Biochemist: This site on LtrA, a group II intron-encoded protein from Streptomyces, mixes greasy helical surfaces with charged side chains. How does a nanobody cover the first while accommodating the second?

The target sequence is: MGWGGGRFDDLYNFVADPGFLLVAWDRVRGNKGSRTAGVDGRTARSVEAGQGVEDFLGGLRSQLKDRSFRPLPVRERMIPKAGGKLRRLGIATVTDRVVQASLKLVLEPIFEGLRS

The starting nanobody is: QVQLAETGGGLVQPGGARTLSCAASESIDSMVIVGWYRQAPGKPRELVAEITILDFINYGDSLKGRFTISRDNAANTVNLQMNNLAPEDTALYYCNAIAFAGSKLRQYWGQGTQVTVSS

In silico complex, binder last:
Amino acid sequence: MGWGGGRFDDLYNFVADPGFLLVAWDRVRGNKGSRTAGVDGRTARSVEAGQGVEDFLGGLRSQLKDRSFRPLPVRERMIPKAGGKLRRLGIATVTDRVVQASLKLVLEPIFEGLRS
Amino acid sequence: QVQLAETGGGLVQPGGARTLSCAASESIDSMVIVGWYRQAPGKPRELVAEITILDFINYGDSLKGRFTISRDNAANTVNLQMNNLAPEDTALYYCNAIAFAGSKLRQYWGQGTQVTVSS
């Protein structure tokens, strides 16, 4: 394991860690908007009912480990806000939400240290 | 030690366009997060756009569609294309990066470049 890839490999391994992915999954399915699908039409509920969480996260871990993972575009929606104005909302796929949540879990303690 | 240098600021008319460029002293491919923030007078600093590890791109609220972030690996820059500028876009625009320094992640800021949208 060479230095050039070492720190990024460690970061990728933490993001792909089954424990982090499971915690990330739990956060995503519990968040507001979890019933709203991105461009692939999937929600946390549809993953649970169909593919199953274990297979879903296992596949996701494989893509992260082999670096084949690529985020999909967000789905654009205009939603009403207070005052009758419209707000542009970008809705990520459930897959991308889980990866981003896992990355945040990995980075959270480091960001706290950066603030000290 | 990462050093970031912003260029491209200045005065622009409403409806106009401008590209900001951030040159980095280290390879932008080695950065965990790189992007742009802005701060208008009397306002907190806010995210404009960022590219995170694994190639996620995040935009600040209401900026998607008008602003586009991209990397230019050949020039080693992170660019912000701003279209349809309005007076509320007037702010000091900062380049920001999160990168490894040794075994630790560190945050780096540029000095900022002023964008002023005159009425």

Structural biologist: We can take that trial by trial, comparing each variant with the baseline, the best design so far. All structures and outcomes are computed, and none is confirmed by experiment. Numbering runs sequentially along each chain, with no antibody scheme.

Biochemist: Trial 1 is Thr52Leu/Leu54Tyr/Ser103Glu. Would dropping it mean missing a better binder?

Structural biologist: Yes, it is predicted to bind far better and becomes the baseline. In CDR2, Leu52 keeps threonine's contact with target Leu103, using a fully nonpolar side chain. Leu54 meets only target Tyr12, whereas Tyr54 also reaches target Leu64 and Phe69 and hydrogen-bonds to the Leu64 backbone. In CDR3, Glu103 rests against target Arg7, which serine only grazes, and binder Phe100 gains target Phe8. Broader coverage probably helps, but no one substitution can take the credit.

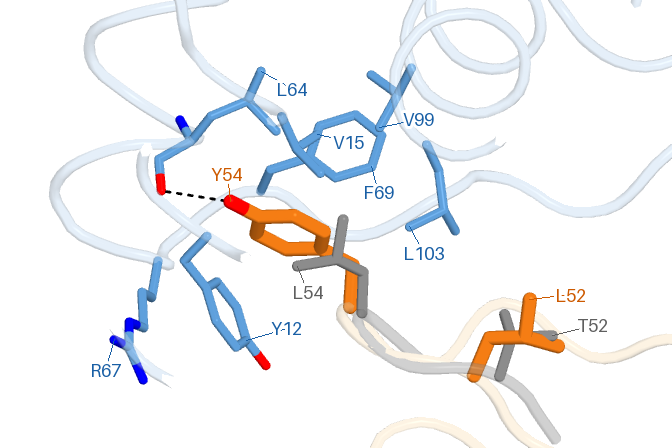
Leu54Tyr and Thr52Leu near target Tyr12, Leu64, Phe69 and Leu103, with old side chains gray, new ones orange and target residues blue. These views use one predicted model apiece and draw its polar contacts as dashes; only those that persist from model to model count as bonds in the text.

Biochemist: Is trial 2, Ser30Arg, favourable or unfavourable?

Structural biologist: Favourable in the prediction, so it is carried forward. Serine in CDR1 hardly reaches target Phe8. Arginine lies against that ring, forms a salt bridge with target Asp9 and hydrogen-bonds to the backbone of target Gly5. These gains apparently outweigh the like charge of target Arg67 nearby.

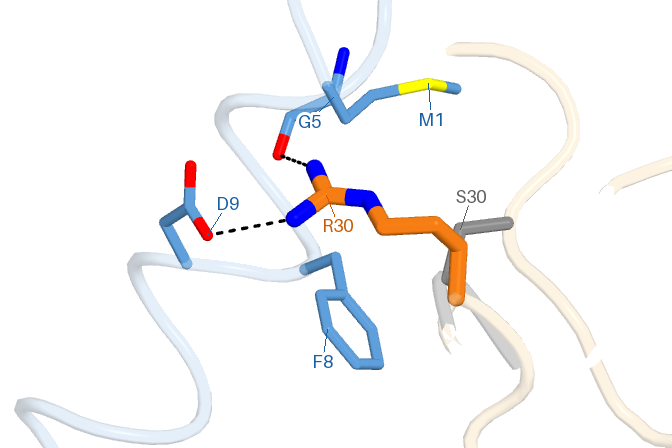
Ser30Arg beside target Gly5, Phe8 and Asp9.

Biochemist: Can trial 3, Phe56Leu/Gln107Ile, out-bind the baseline?

Structural biologist: No, its predicted binding falls short. In CDR2, Leu56 retains phenylalanine's target neighbours, Phe69, Pro71, Asp96, Val99 and Gln100, though with less surface to offer. In CDR3, Ile107 touches target Leu114 but cannot make glutamine's hydrogen bond to its backbone. Binder Arg30 also loses target Phe8 and Asp9, so the cost may be spread around.

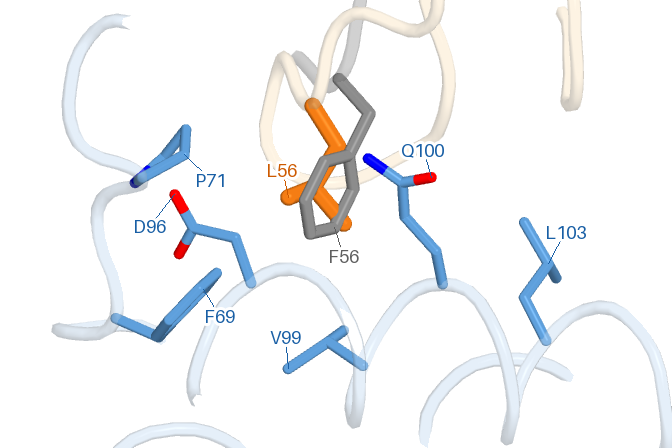
Phe56Leu among target Phe69, Pro71, Asp96, Val99 and Gln100.

Biochemist: Suppose I drop trial 4, Phe56Tyr/Asn96Leu/Phe100Ser. Do I miss a better binder?

Structural biologist: No, predicted binding declines sharply, and the complex cannot be placed reliably. Ser100 removes a ring lying against target Arg7 and Phe8, and Tyr56 adds a hydroxyl that might not fit. Asn96, in CDR3, only brushes target Arg115. I can't separate their effects.

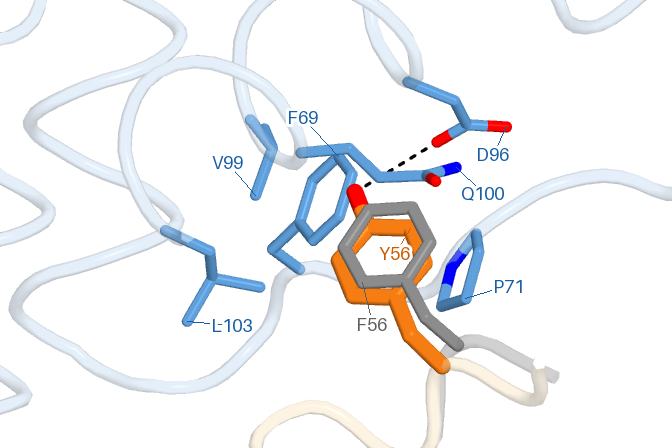
Phe56Tyr with target Phe69, Pro71, Val99 and Gln100.

Biochemist: How would you class trial 5, Arg30Lys/Tyr54Ile/Gly102Gln?

Structural biologist: As unfavourable for predicted binding. Lys30 keeps target Phe8 and stays near target Arg67, but loses arginine's salt bridge and hydrogen bond. Ile54 keeps tyrosine's hydrophobic partners and adds target Val99, yet cannot bond to the target Leu64 backbone. Gln102 in CDR3 finds no lasting partner, where glycine skims target Gly4 and Arg7. The missing polar bonds are a plausible cause.

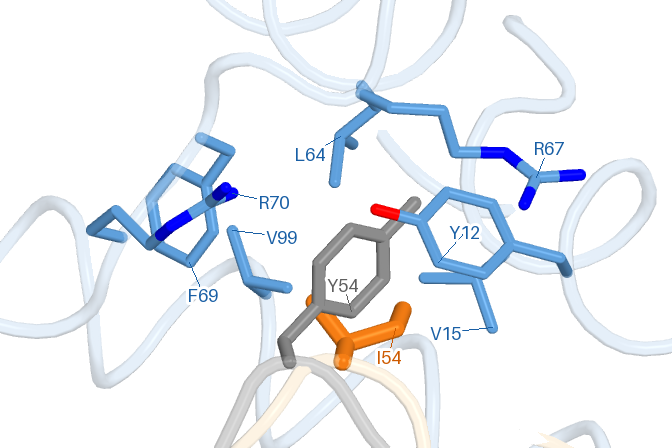
Tyr54Ile among target Tyr12, Val15, Leu64, Phe69 and Val99.

Biochemist: Could Asp29Gly/Leu105Gln beat the baseline in trial 6?

Structural biologist: No, it falls far short in the prediction, with no dependable binding geometry. Leu105 in CDR3 covers target Ile110, Phe111 and Leu114, a greasy patch that probably suits an amide poorly. Asp29 hardly touches target Phe8, but glycine there could also loosen CDR1.

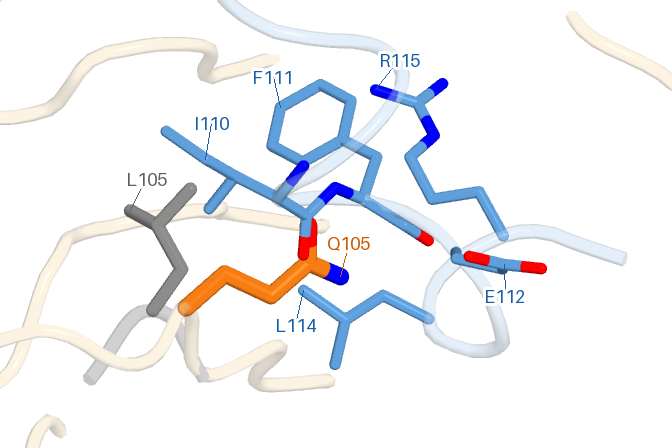
Leu105Gln laid onto the baseline pose, near target Ile110, Phe111 and Leu114.

Biochemist: Would skipping trial 7, Asp55Gly, cost me a better binder?

Structural biologist: No, it is predicted to bind about the same, so Asp55 stays. This CDR2 residue forms a salt bridge with target Arg70, while glycine merely grazes target Pro71. The bridge seems to add little, perhaps because water competes for both charges.

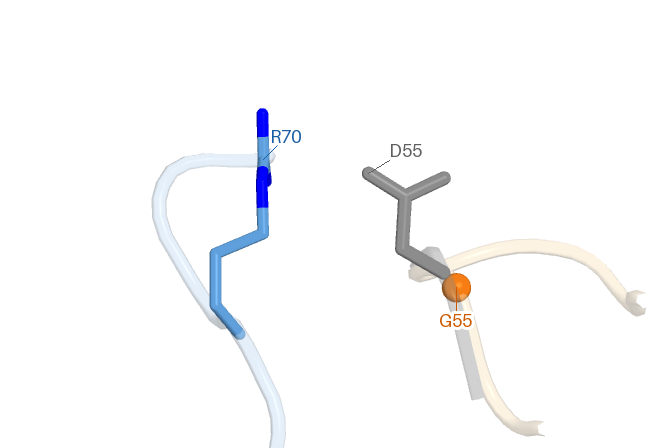
Asp55Gly beside target Arg70.

Biochemist: Favourable or unfavourable for trial 8, Arg30Thr/Ile53Tyr?

Structural biologist: Strongly unfavourable as modelled, with the docking left uncertain. Threonine lacks the reach and charge that let Arg30 engage target Asp9. Ile53, in CDR2, sits among target Phe8, Tyr12 and Leu103, where tyrosine may be too bulky or too polar. Either could be responsible.

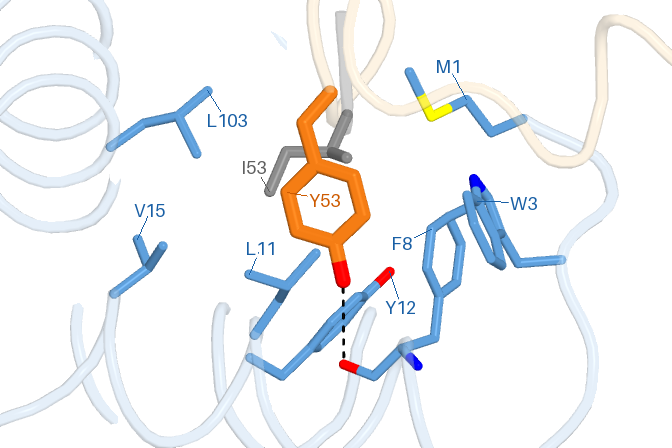
Ile53Tyr among target Phe8, Leu11, Tyr12 and Leu103.

Biochemist: Can trial 9, Met31Ile/Leu52Tyr/Phe56Thr, outdo the baseline?

Structural biologist: No, it is predicted to bind far worse. Position 31 in CDR1 just brushes target Phe8 either way. Tyr52 extends beyond target Leu103 to Gln100 and Phe111. Thr56 keeps target Pro71 and hydrogen-bonds to Gln100, but gives up Phe69, Asp96 and Val99. Binder Arg30 loses its salt bridge too. The new contacts apparently don't repay those losses.

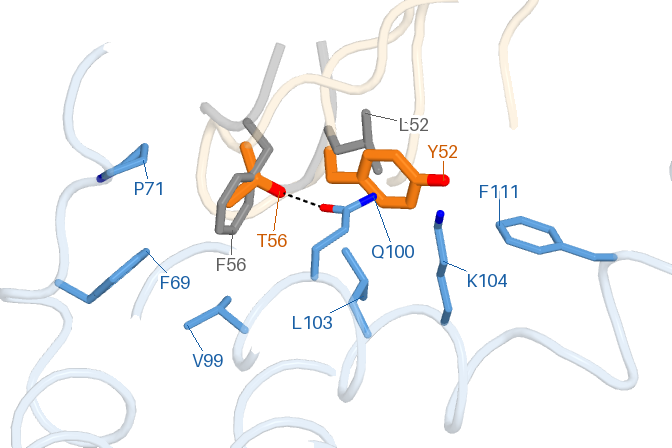
Phe56Thr and Leu52Tyr near target Phe69, Pro71, Gln100, Leu103 and Phe111.

Biochemist: If I leave out trial 10, Val32Lys/Tyr54Val, am I passing up stronger binding?

Structural biologist: No, predicted binding drops steeply, and no trustworthy complex emerges. Val32 in CDR1 nestles against target Phe8, Leu11 and Leu107, where lysine would presumably bury a charge. Val54 also sacrifices tyrosine's reach and hydrogen bond.

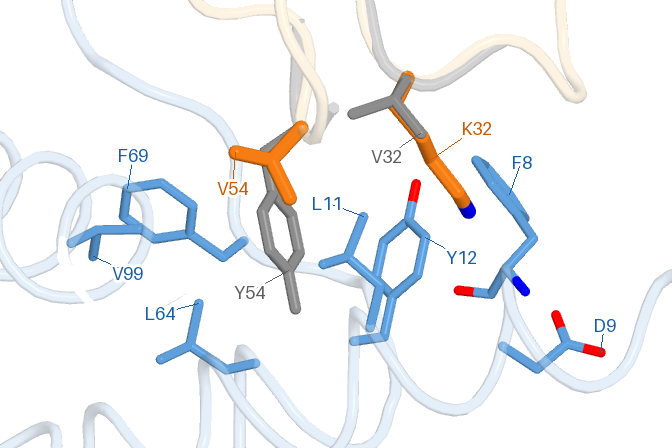
Tyr54Val and Val32Lys laid onto the baseline pose, near target Phe8, Leu11, Tyr12 and Leu64.

Biochemist: What is the verdict on trial 11, Ile53His?

Structural biologist: Very unfavourable in the prediction, which settles on no clear arrangement. This substitution comes alone, so position 53 itself matters. A polar imidazole is probably a poor replacement for hydrocarbon among target Phe8, Tyr12 and Leu103.

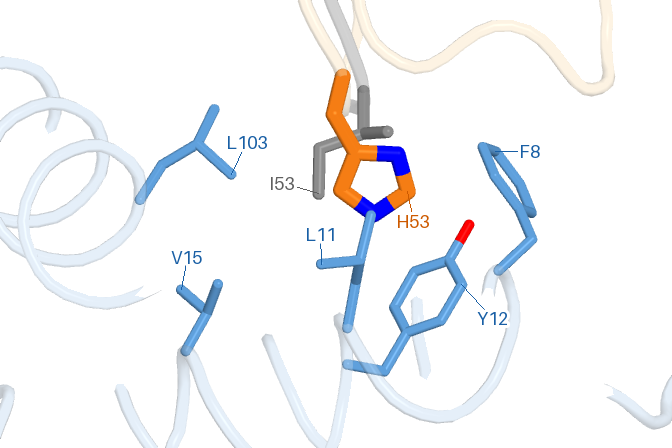
Ile53His among target Phe8, Leu11, Tyr12 and Leu103.

Biochemist: Can trial 12, Glu50Asp/Tyr54Lys/Leu105Asp, bind more tightly than the baseline?

Structural biologist: No, it is expected to bind far more weakly, and its placement is unresolved. Shortening Glu50 in CDR2 may strain its salt bridge with target Arg115. The other substitutions bring charges to hydrophobic patches, around target Tyr12 and Leu64 for Lys54, and target Ile110 and Phe111 for Asp105. Any of these could contribute.

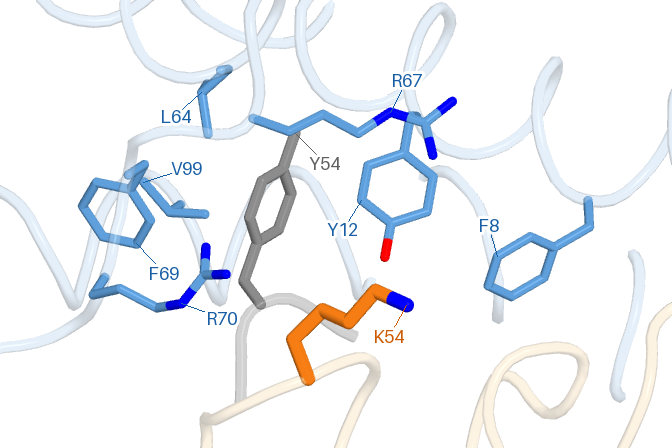
Tyr54Lys laid onto the baseline pose, near target Tyr12, Leu64, Arg67 and Phe69.

Biochemist: Would I lose a better binder by dropping trial 13, Phe56Ser?

Structural biologist: No, modelled binding is far poorer, without a credible docked structure. Serine is presumably too small and polar to cover target Phe69, Pro71 and Val99 as the ring does. This isolates position 56, and agrees with the declines in the variants carrying leucine or threonine there.

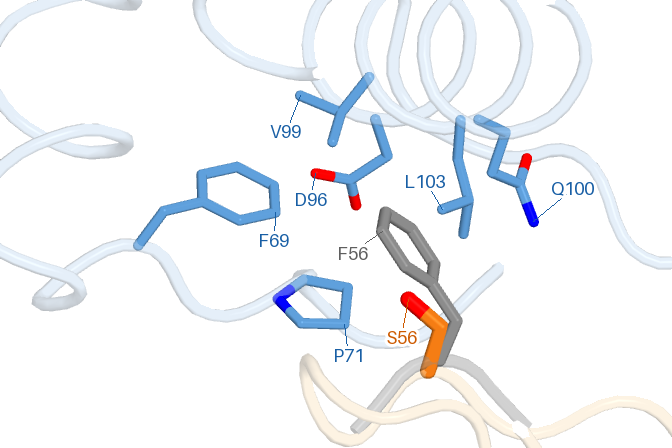
Phe56Ser laid onto the baseline pose, near target Phe69, Pro71, Val99 and Gln100.

Biochemist: Does trial 14, Val32Trp/Tyr54Met/Glu103Lys, help or hurt?

Structural biologist: It hurts predicted binding greatly, and leaves the orientation in doubt. Tryptophan may overfill valine's place by target Leu11 and Leu107. Met54 cannot supply tyrosine's hydrogen bond, and Lys103 would put a positive charge by target Arg7. Their shares are unknown.

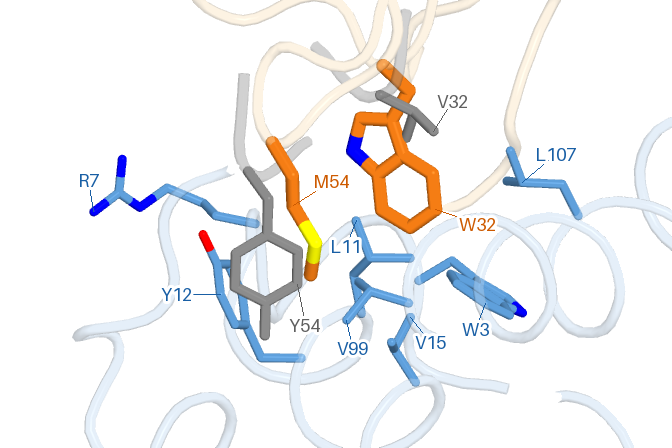
Tyr54Met and Val32Trp with target Arg7, Leu11, Tyr12 and Leu107.

Biochemist: Can trial 15, Ile33Val/Ile53Leu, out-bind the baseline?

Structural biologist: Yes, in the prediction it can, and it becomes the baseline. Val33 in CDR1 keeps isoleucine's contact with target Phe111. Leu53 retains target Phe8, Tyr12 and Leu103 and adds Leu11. Binder Leu52 picks up target Leu107 as binder Val32 releases it, and binder Phe56 gains target Leu103. The hydrophobic surfaces seem to fit together better, though neither substitution is tested alone.

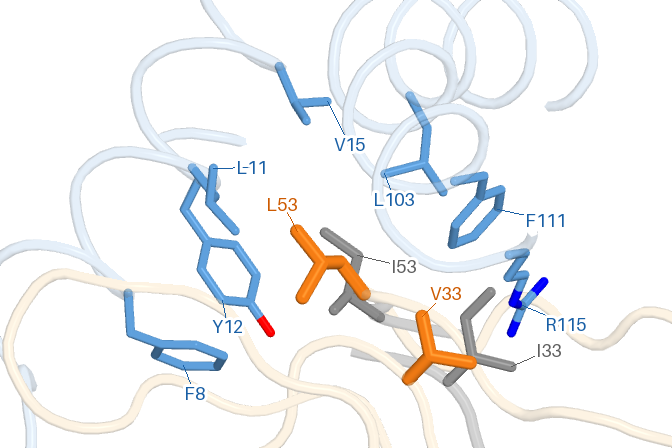
Ile53Leu and Ile33Val near target Phe8, Leu11, Tyr12, Leu103 and Phe111.

Biochemist: If I set aside trial 16, Glu26Asp/Leu53Phe/Ala101Ile, do I miss an improvement?

Structural biologist: No, it is predicted to bind far worse. Positions 26 in CDR1 and 101 in CDR3 have no stable target contact before or after. Phe53 keeps leucine's partners and adds target Val15, but binder Arg30 loses its bonds to target Gly5 and Asp9. The larger ring may shift the fit, although the contacts don't establish that.

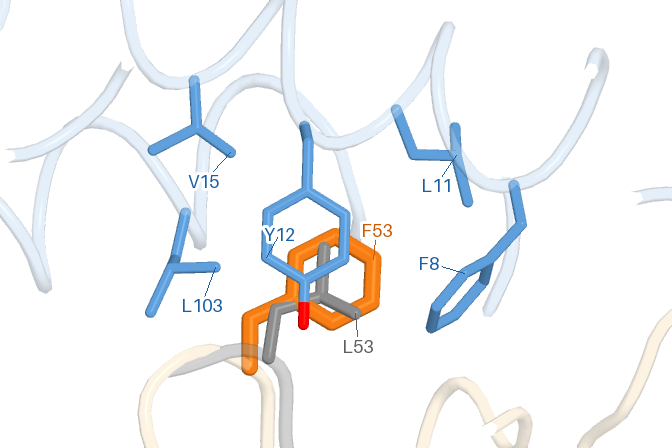
Leu53Phe among target Phe8, Leu11, Tyr12, Val15 and Leu103.

Biochemist: Is trial 17, Leu52Gly, favourable or unfavourable?

Structural biologist: Strongly unfavourable by prediction, with no convincing bound arrangement. Glycine removes the side chain covering target Leu103 and Leu107, probably leaving a gap and making CDR2 more flexible.

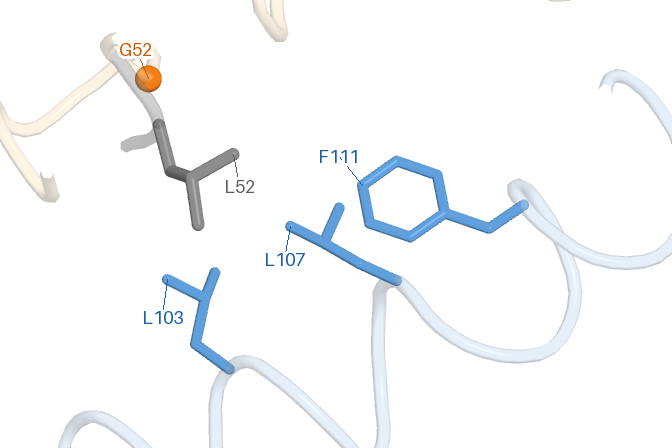
Leu52Gly laid onto the baseline pose, near target Leu103, Leu107 and Phe111.

Biochemist: Which design comes out best overall?

Structural biologist: The one from trial 15, carrying Ser30Arg/Ile33Val/Thr52Leu/Ile53Leu/Leu54Tyr/Ser103Glu. It is predicted to bind far better than the start, with a confidently modelled interface.

Its sequence is: QVQLAETGGGLVQPGGARTLSCAASESIDRMVVVGWYRQAPGKPRELVAEILLYDFINYGDSLKGRFTISRDNAANTVNLQMNNLAPEDTALYYCNAIAFAGEKLRQYWGQGTQVTVSS

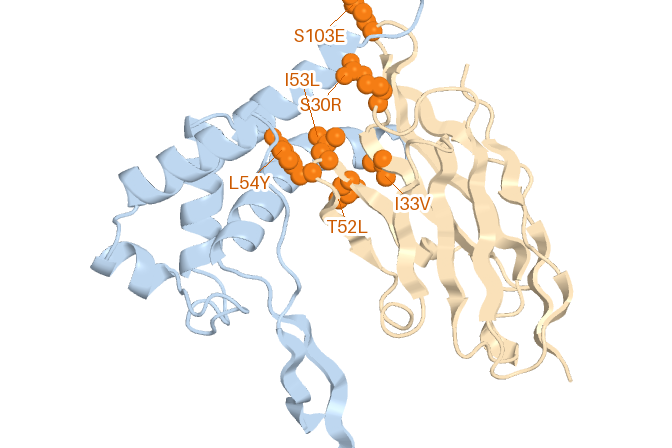
The final complex, with the target pale blue, the binder pale orange and side chains that differ from the start as orange spheres.

Biochemist: So what does this target want from a binder?

Structural biologist: The predictions favour a closely fitted hydrophobic centre built on CDR2. That means leucines at 52 and 53 against the target helices, tyrosine at 54 to combine packing with a bond to the target Leu64 backbone, and phenylalanine at 56 over target Phe69, Pro71 and Val99. Binder Val32, Val33, Ile98, Phe100 and Leu105 extend the nonpolar cover. At the edge, arginine at 30 is favoured for reaching target Gly5 and Asp9, whereas binder Asp55's salt bridge looks dispensable.

The clearest things to avoid are stripping the side chain from 52 or the ring from 56, and putting histidine at 53. Larger rings at 32 or 53, and charges at 32, 54 or 105, also fare badly in the predictions, though only in combination with other substitutions.